Client: A tryptophan sits in a loop just past a helix on my target, the tail terminator from Actinomycetes. What does a nanobody need to bind there?

The target sequence: MNDRDLTIAICGLLGELPGWSWSETGTYPADRVGVFYGPIPDAPDTAVGVRVYGGTDDVEVYGPTRSVQLLIRGARNQPDSADKLASLAFLMMQGRMRTGGINHIQRTSFGPLGADGNGREERSENYTIQLDNLEAVLGFAIGAFGIDPFGV

The starting nanobody: QVQLQESGGGLVQAGGSLRLSCAASGRTFSIYTVGWFRQAPGKEREFVAAVRGLLGITYNADSVKGRFTISRDNAKNTVSLQMNSLKPEDTAVYYCAAGRSNSLDGDDFPYWGQGTQVTVSS

A model of the two together, with the target as the first chain:
């Protein structure tokens, strides 16, 4: 899974939250949280941008990792709005296992970024994602127990 | 770009079954919303079923609930529509479509197959 496909996959995952929308071409209603690939636009007020910004490609034992940032913007003049959105994103992301080429997702850091010129609080949420490594899985299954990994 | 190819259409008696298949080239289906739409002669194209995103959540139109089952095989990069208890009203050209959004609106699907004919005789 490349970085673009991972970004799209995370956008789609967050878009499953009630009241959240992930759309490539659609208009986002003001009463929904808009999920975006990368930068967040000025509208809707509540928005989450998803960006892959780092990682490792060591596939010998653990498989590749990726660092993913969520930029979360809350509603106007509601100082707890971004925190609530971050908590919902955390429920969807944290501890997710063996889903569509993703082995594990864990939040590694977070923090407030202050309000913008329209009183919309922003915060960052950083996740480490371990991707599946089929070669490492095959090596462990064959070497350790003589098991066909496709039969497990 | 995603290229889509439908198969499995044909003629079937009412109450019978067909399985449609949609094969993709290029990108992996597991990150897209993949849907089936149908269009009967003289009618607007309508949503039938979709499988969506990483979680593979499925949606069915009310007219086909309990009769049609959409499934996705990520290893083969295919999406299938199992159609059971077919009725003459199900006669249409069936289209596979794919898009990156969680929308089920046909206008939000940039990629379309050529279509496969399904004919249900009474």
């Amino acid at each position: 899974m490349n970085d673009r496909d991972l970004t799209i996959a995370i956008c789609g995952l967050l878009g499953e939250l009630p009241g959240w929308s992930w759309s490539e071409t659609g208009t986002y209603p003001a009463d929904r949280v808009g999920v975006f690939y990368g930068p967040i636009p000025d509208a809707p007020d509540t928005a989450v941008g998803v960006r892959v910004y780092g990682g490792t490609d060591d596939v010998e034992v653990y498989g590749p990792t990726r660092s993913v940032q969520l930029l979360i913007r809350g509603a106007r003049n509601q100082p707890d709005s971004a925190d609530k959105l971050a908590s919902l994103a955390f429920l969807m992301m944290q501890g997710r296992m063996r889903t569509g080429g993703i082995n594990h997702i864990q939040r590694t850091s977070f923090g407030p970024l202050g309000a913008d010129g329209n009183g919309r609080e922003e915060r960052s949420e950083n996740y480490t994602i371990q991707l599946d490594n089929l070669e490492a899985v095959l090596g462990f299954a064959i070497g350790a127990f003589g098991i066909d990994p496709f039969g497990v | 770009q995603v290229q889509l190819q439908e198969s499995g259409g044909g003629l079937v008696q009412a109450g019978g079954s067909l399985r449609l298949s949609c094969a993709a080239s290029g990108r992996t289906f597991s990150i897209y919303t993949v849907g089936w739409f149908r269009q009967a002669p003289g009618k607007e194209r309508e949503f039938v079923a979709a499988v969506r995103g990483l979680l593979g959540i499925t949606y069915n139109a009310d007219s086909v609930k309990g009769r049609f089952t959409i499934s996705r095989d990520n290893a083969k990069n295919t999406v299938s529509l199992q159609m059971n208890s077919l009725k003459p009203e199900d006669t249409a050209v069936y289209y596979c479509a794919a898009g990156r959004s969680n929308s089920l609106d046909g206008d939000d699907f940039p990629y379309w197959g050529q279509g496969t004919q399904v004919t249900v005789s009474s």

Consultant: All the structures here are modelled, and every effect on binding is a prediction drawn from those models, with nothing measured.

Client: The first candidate is S101Y, in the binder's CDR3. What does the serine touch?

Consultant: That is unclear, since the starting design has no reliable placement on the target. With tyrosine, predicted binding is greatly improved, and this becomes the running best. The ring lies against target Trp22, Ser23 and Glu24, and its broad surface probably helps settle the binder.

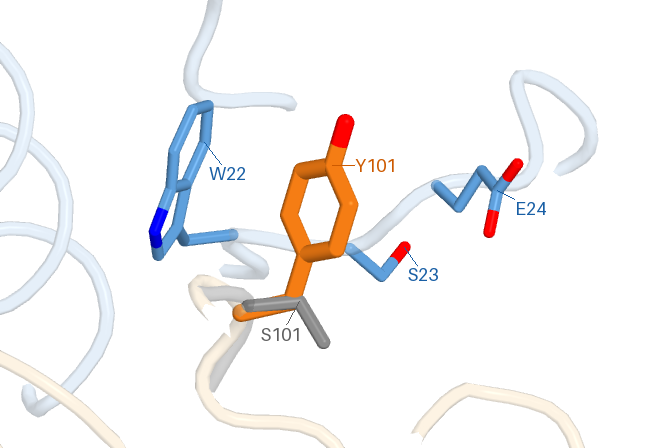
S101Y beside target Trp22, Ser23 and Glu24, with the old binder laid onto the new pose; old side chains are gray, new ones orange and target residues blue. Throughout, dashed lines are the polar contacts of just the one model drawn; a bond that most other predictions lack is treated as absent in the text.

Client: What about L55T in CDR2, with R100T and N102S in CDR3?

Consultant: Leu55 rests on target Leu13 and Arg96, Arg100 on target Ile8 and Trp22, and Asn102 on target Gly12 and Trp22. Computed binding goes up, and all three substitutions carry forward.

The pose shifts. Thr55 hydrogen-bonds to target Glu16, Thr100 adds a side-chain hydrogen bond to target Trp22, and Ser102 bonds to the target backbone at Gly15 and Trp22. CDR1 loses its contacts with target Asp5 and Ile8 but reaches Met1 and Gly100. Small hydroxyl side chains may suit these polar partners, though no single substitution can be credited.

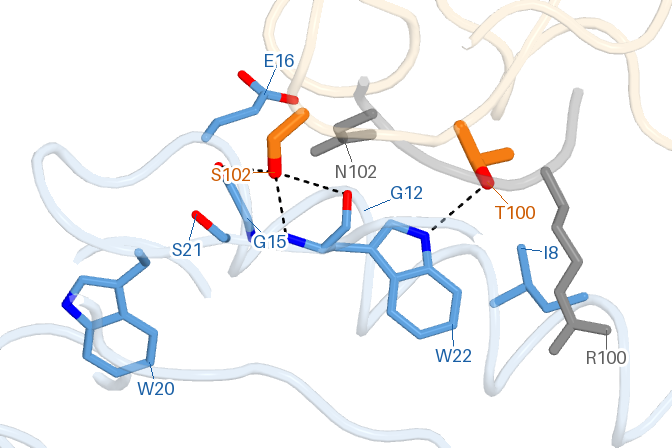
N102S and R100T near target Ile8, Gly12, Gly15 and Trp22.

Client: Suppose L54F, T55Y and S102M come together.

Consultant: Leu54 nestles against target Ala9, Leu13 and Thr99, while Thr55 and Ser102 make the bonds just described. This candidate is predicted to bind far worse and has no dependable pose. All three side chains grow, so crowding is plausible, as is the loss of hydrogen bonds.

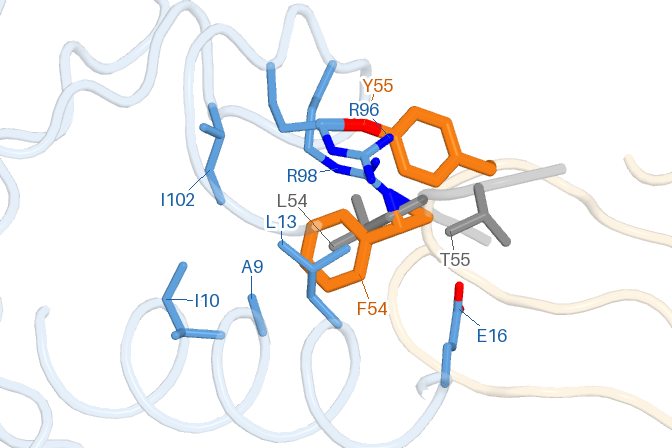
L54F and T55Y near target Ala9, Leu13, Glu16 and Arg96.

Client: And D108Q, further along CDR3?

Consultant: Asp108 has no lasting contact with the target. Predicted binding is essentially unchanged, so the running best keeps aspartate. Glutamine only grazes target Ser23 and Glu24, probably too lightly to matter.

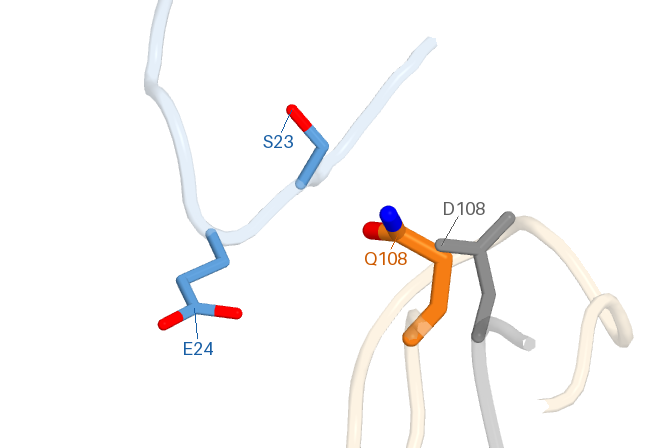
D108Q beside target Ser23 and Glu24.

Client: How does T100N fare?

Consultant: Thr100 leans on target Ile8 and bonds to Trp22 through both backbone and side chain. Computed binding drops sharply. Asparagine keeps those contacts and adds a bond to the Ile8 backbone, but the pose shifts and binder Ser30 loses its bond to target Gly100. That displacement may be the cost; the local contacts don't explain it.

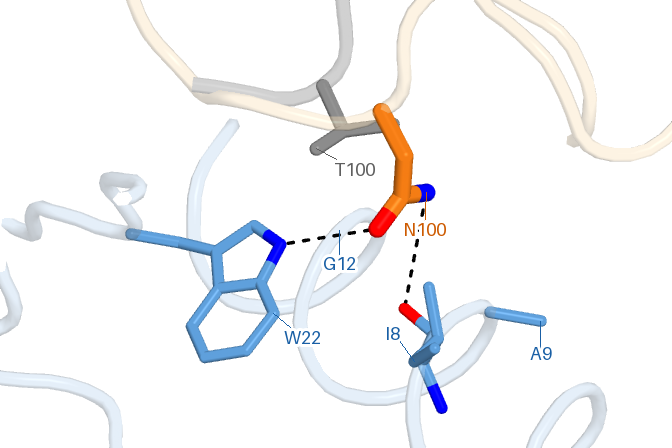
T100N among target Ile8, Ala9, Gly12 and Trp22.

Client: What happens with G53Q, Y101V and S102Q?

Consultant: Gly53 just brushes target Thr99, Tyr101 covers the tryptophan's loop, and Ser102 bonds to the target backbone. The combination is predicted to be very harmful, leaving no trustworthy placement. Glutamine may be too long to replace Ser102, but the effects can't be separated.

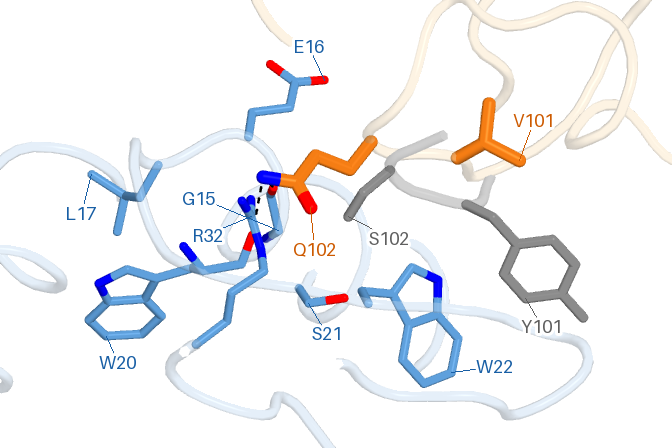
S102Q and Y101V near target Gly15, Glu16, Trp20 and Trp22.

Client: T55L would restore the original leucine.

Consultant: Thr55 touches and hydrogen-bonds to target Glu16. Predicted binding is greatly reduced, and the pose becomes uncertain. Leucine has no hydroxyl to offer that carboxylate, which suggests that threonine contributes to the earlier combined gain.

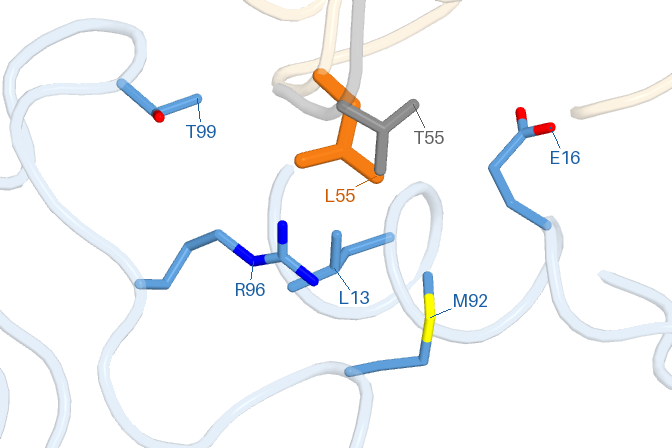
T55L near target Leu13, Glu16 and Arg96.

Client: What of S30D, L54V and S102I?

Consultant: Ser30 bonds to the backbone of target Gly100, Leu54 sits by target Ala9, Leu13 and Thr99, and Ser102 links target Gly15 and Trp22. The candidate badly underperforms the running best in silico, with no clear pose. Losing both serine hydroxyls could be responsible, as could valine's shorter reach.

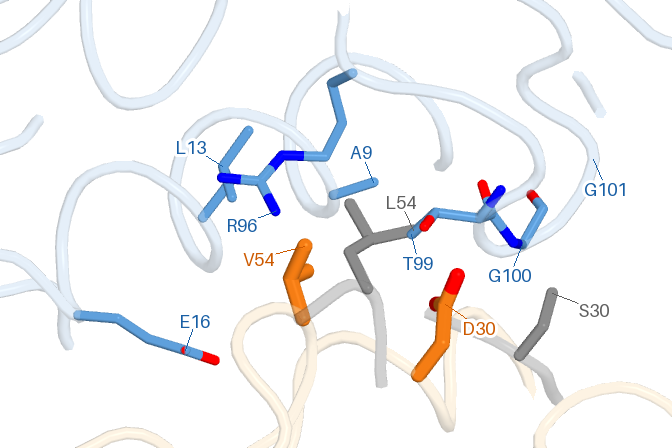
L54V and S30D near target Ala9, Leu13, Thr99 and Gly100.

Client: And I31S alone, in CDR1?

Consultant: Ile31 presses against Ala9 on the target helix. Computed binding goes down steeply, and no reliable interface emerges. Small, polar serine probably cannot replace that hydrophobic contact.

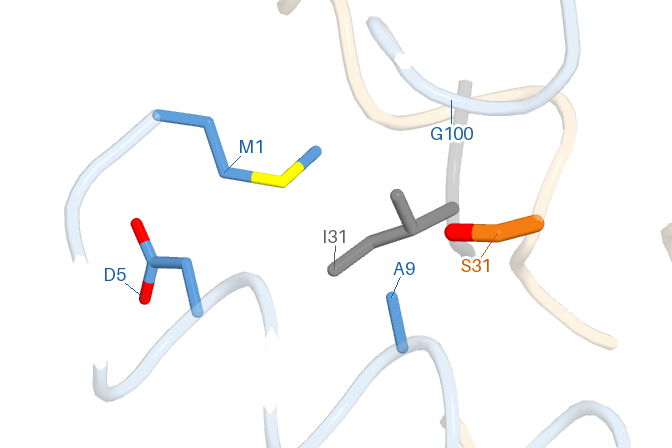
I31S near target Met1, Asp5 and Ala9.

Client: Consider S30L, L54N and T55Y.

Consultant: Ser30 bonds to target Gly100 and Thr55 to target Glu16, while Leu54 lies between the target helix and Thr99. This set is predicted to bind much worse and cannot be placed with confidence. It puts bulky groups at polar contacts and an amide at a largely nonpolar one, and any of these could hurt.

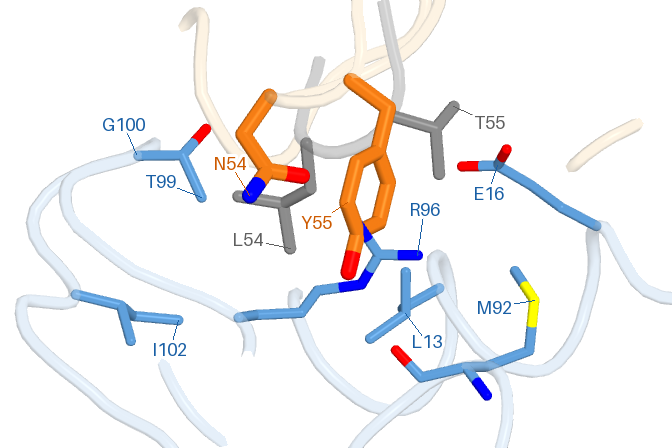
T55Y and L54N, laid onto the earlier design's pose, near target Leu13, Glu16 and Thr99.

Client: How about S30N, I31T and S102A?

Consultant: Both serines bond to the target backbone, and Ile31 contacts target Ala9. Predicted binding is strongly reduced, with no settled pose. Alanine fits wherever serine does, so crowding there is unlikely, but its missing hydroxyl or either CDR1 substitution might be at fault.

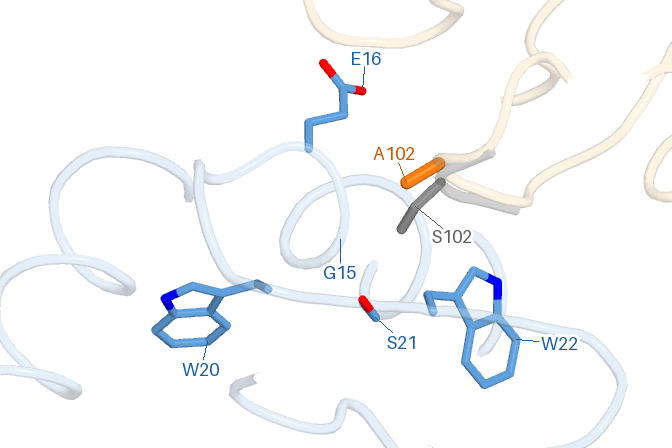
S102A, laid onto the earlier design's pose, near target Gly15, Ser21 and Trp22.

Client: What does T100H do?

Consultant: It replaces the threonine that meets target Ile8 and Trp22, and is predicted to be highly harmful. No credible pose remains. Since asparagine also loses, the position seems to favor threonine's compact, branched shape over hydrogen bonding alone.

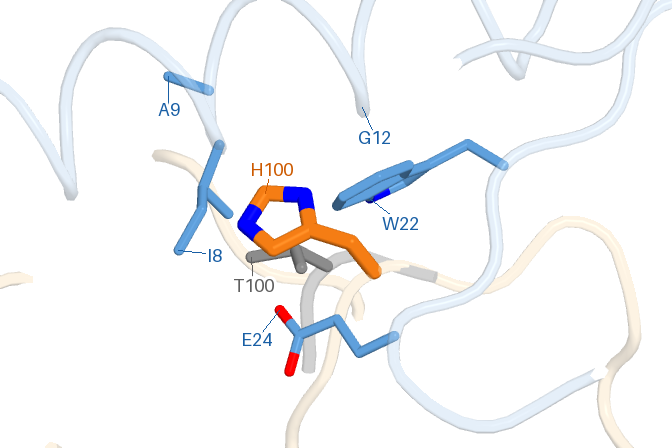
T100H among target Ile8, Gly12, Trp22 and Glu24.

Client: Y101S would bring back the starting serine.

Consultant: Tyr101 lies along target Trp22, Ser23 and Glu24. Serine outperforms it in silico, and this candidate becomes the running best. Ser101 hydrogen-bonds to the backbone of target Glu24, while binder Leu54 loses contact with target Leu13. Tyrosine's advantage apparently depends on context: with Thr55, Thr100 and Ser102 in place, a short polar contact may serve better than the ring.

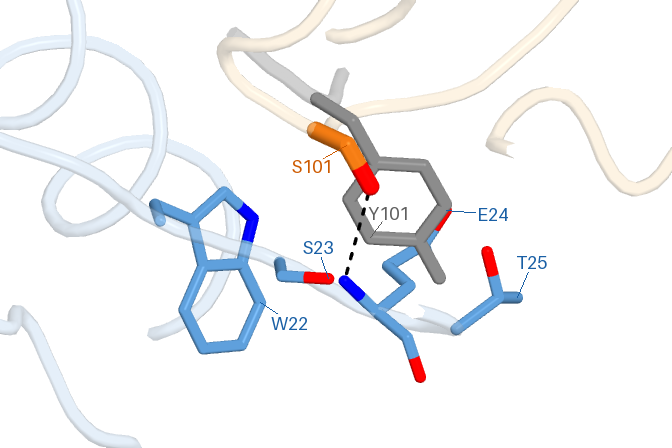
Y101S beside target Trp22, Ser23, Glu24 and Thr25.

Client: What about T55V on that design?

Consultant: It swaps the hydroxyl that bonds to target Glu16 for a methyl. Computed binding falls a long way. Valine only skims target Leu13 and Arg96, and a new salt bridge from binder Arg52 to target Glu16 doesn't compensate. Valine and threonine are nearly the same shape, so the hydroxyl is probably what counts.

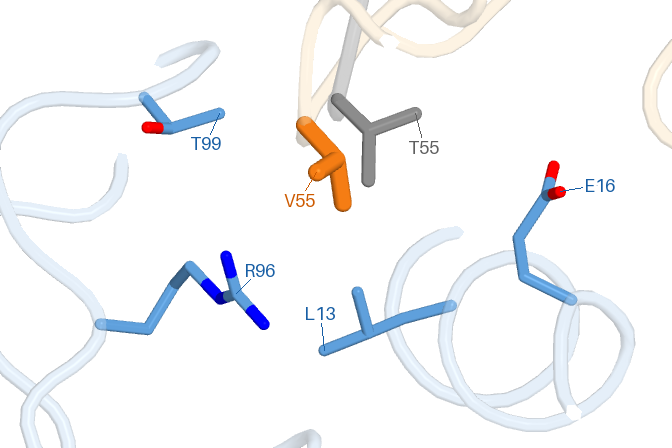
T55V near target Leu13, Glu16 and Arg96.

Client: And R52H, also in CDR2?

Consultant: Arg52 rests against target Glu16. The candidate is predicted to bind far worse. Histidine still touches Glu16 and bonds to the backbone of target Gly12, and binder Tyr59 gains a bond to Glu16. However, binder Thr55 leaves Glu16 altogether, and Ser102 loses its bond to target Gly15. The new bonds seem a poor trade for those.

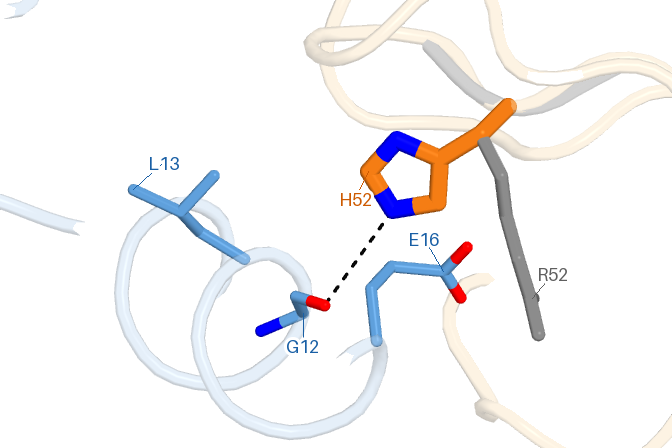
R52H near target Gly12, Leu13 and Glu16, with the old binder laid onto the new pose.

Client: Which design comes out best overall?

Consultant: The one reached with Y101S, which differs from the start only by L55T, R100T and N102S. Its predicted binding is greatly improved over the start, and its interface is modelled with confidence.

Its sequence: QVQLQESGGGLVQAGGSLRLSCAASGRTFSIYTVGWFRQAPGKEREFVAAVRGLTGITYNADSVKGRFTISRDNAKNTVSLQMNSLKPEDTAVYYCAAGTSSSLDGDDFPYWGQGTQVTVSS

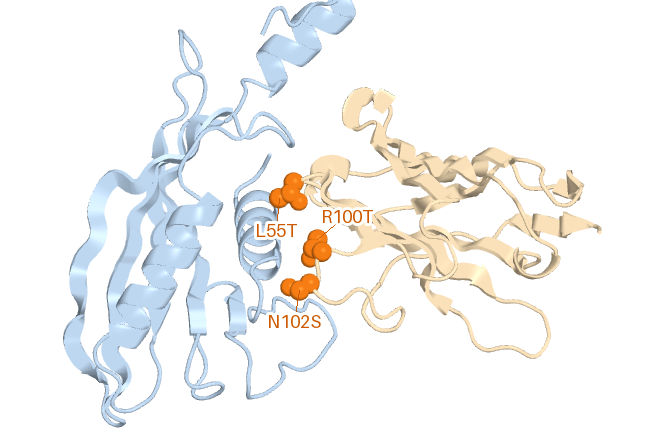
The whole final complex, with the target pale blue, the binder pale orange and the side chains that differ from the start as orange spheres.

Client: So what does this target want from a binder?

Consultant: The predictions favor small hydroxyl side chains at the polar contacts. In CDR3, Thr100 sits against target Ile8 and bonds to Trp22 and Glu24, Ser101 bonds to the backbone of target Glu24, and Ser102 to that of target Gly15 and Trp22. In CDR2, they favor Thr55 bonding to target Glu16, with Arg52 alongside.

They also favor a hydrophobic Ile31 against target Ala9. Binder Leu54 meets target Ala9, Thr99 and Gly100, and binder Ser30 touches that glycine too, though neither is varied alone. Binder Thr28 bonds to target Asp5 but is untested.

The predictions argue against nonpolar or aromatic residues at binder position 55, larger ones at 100 and histidine at 52. Replacing Ser102 looks risky too, although that evidence comes only from combined substitutions. Judge any new hydrogen bond by what it displaces elsewhere, and revisit an early gain once its neighbors change.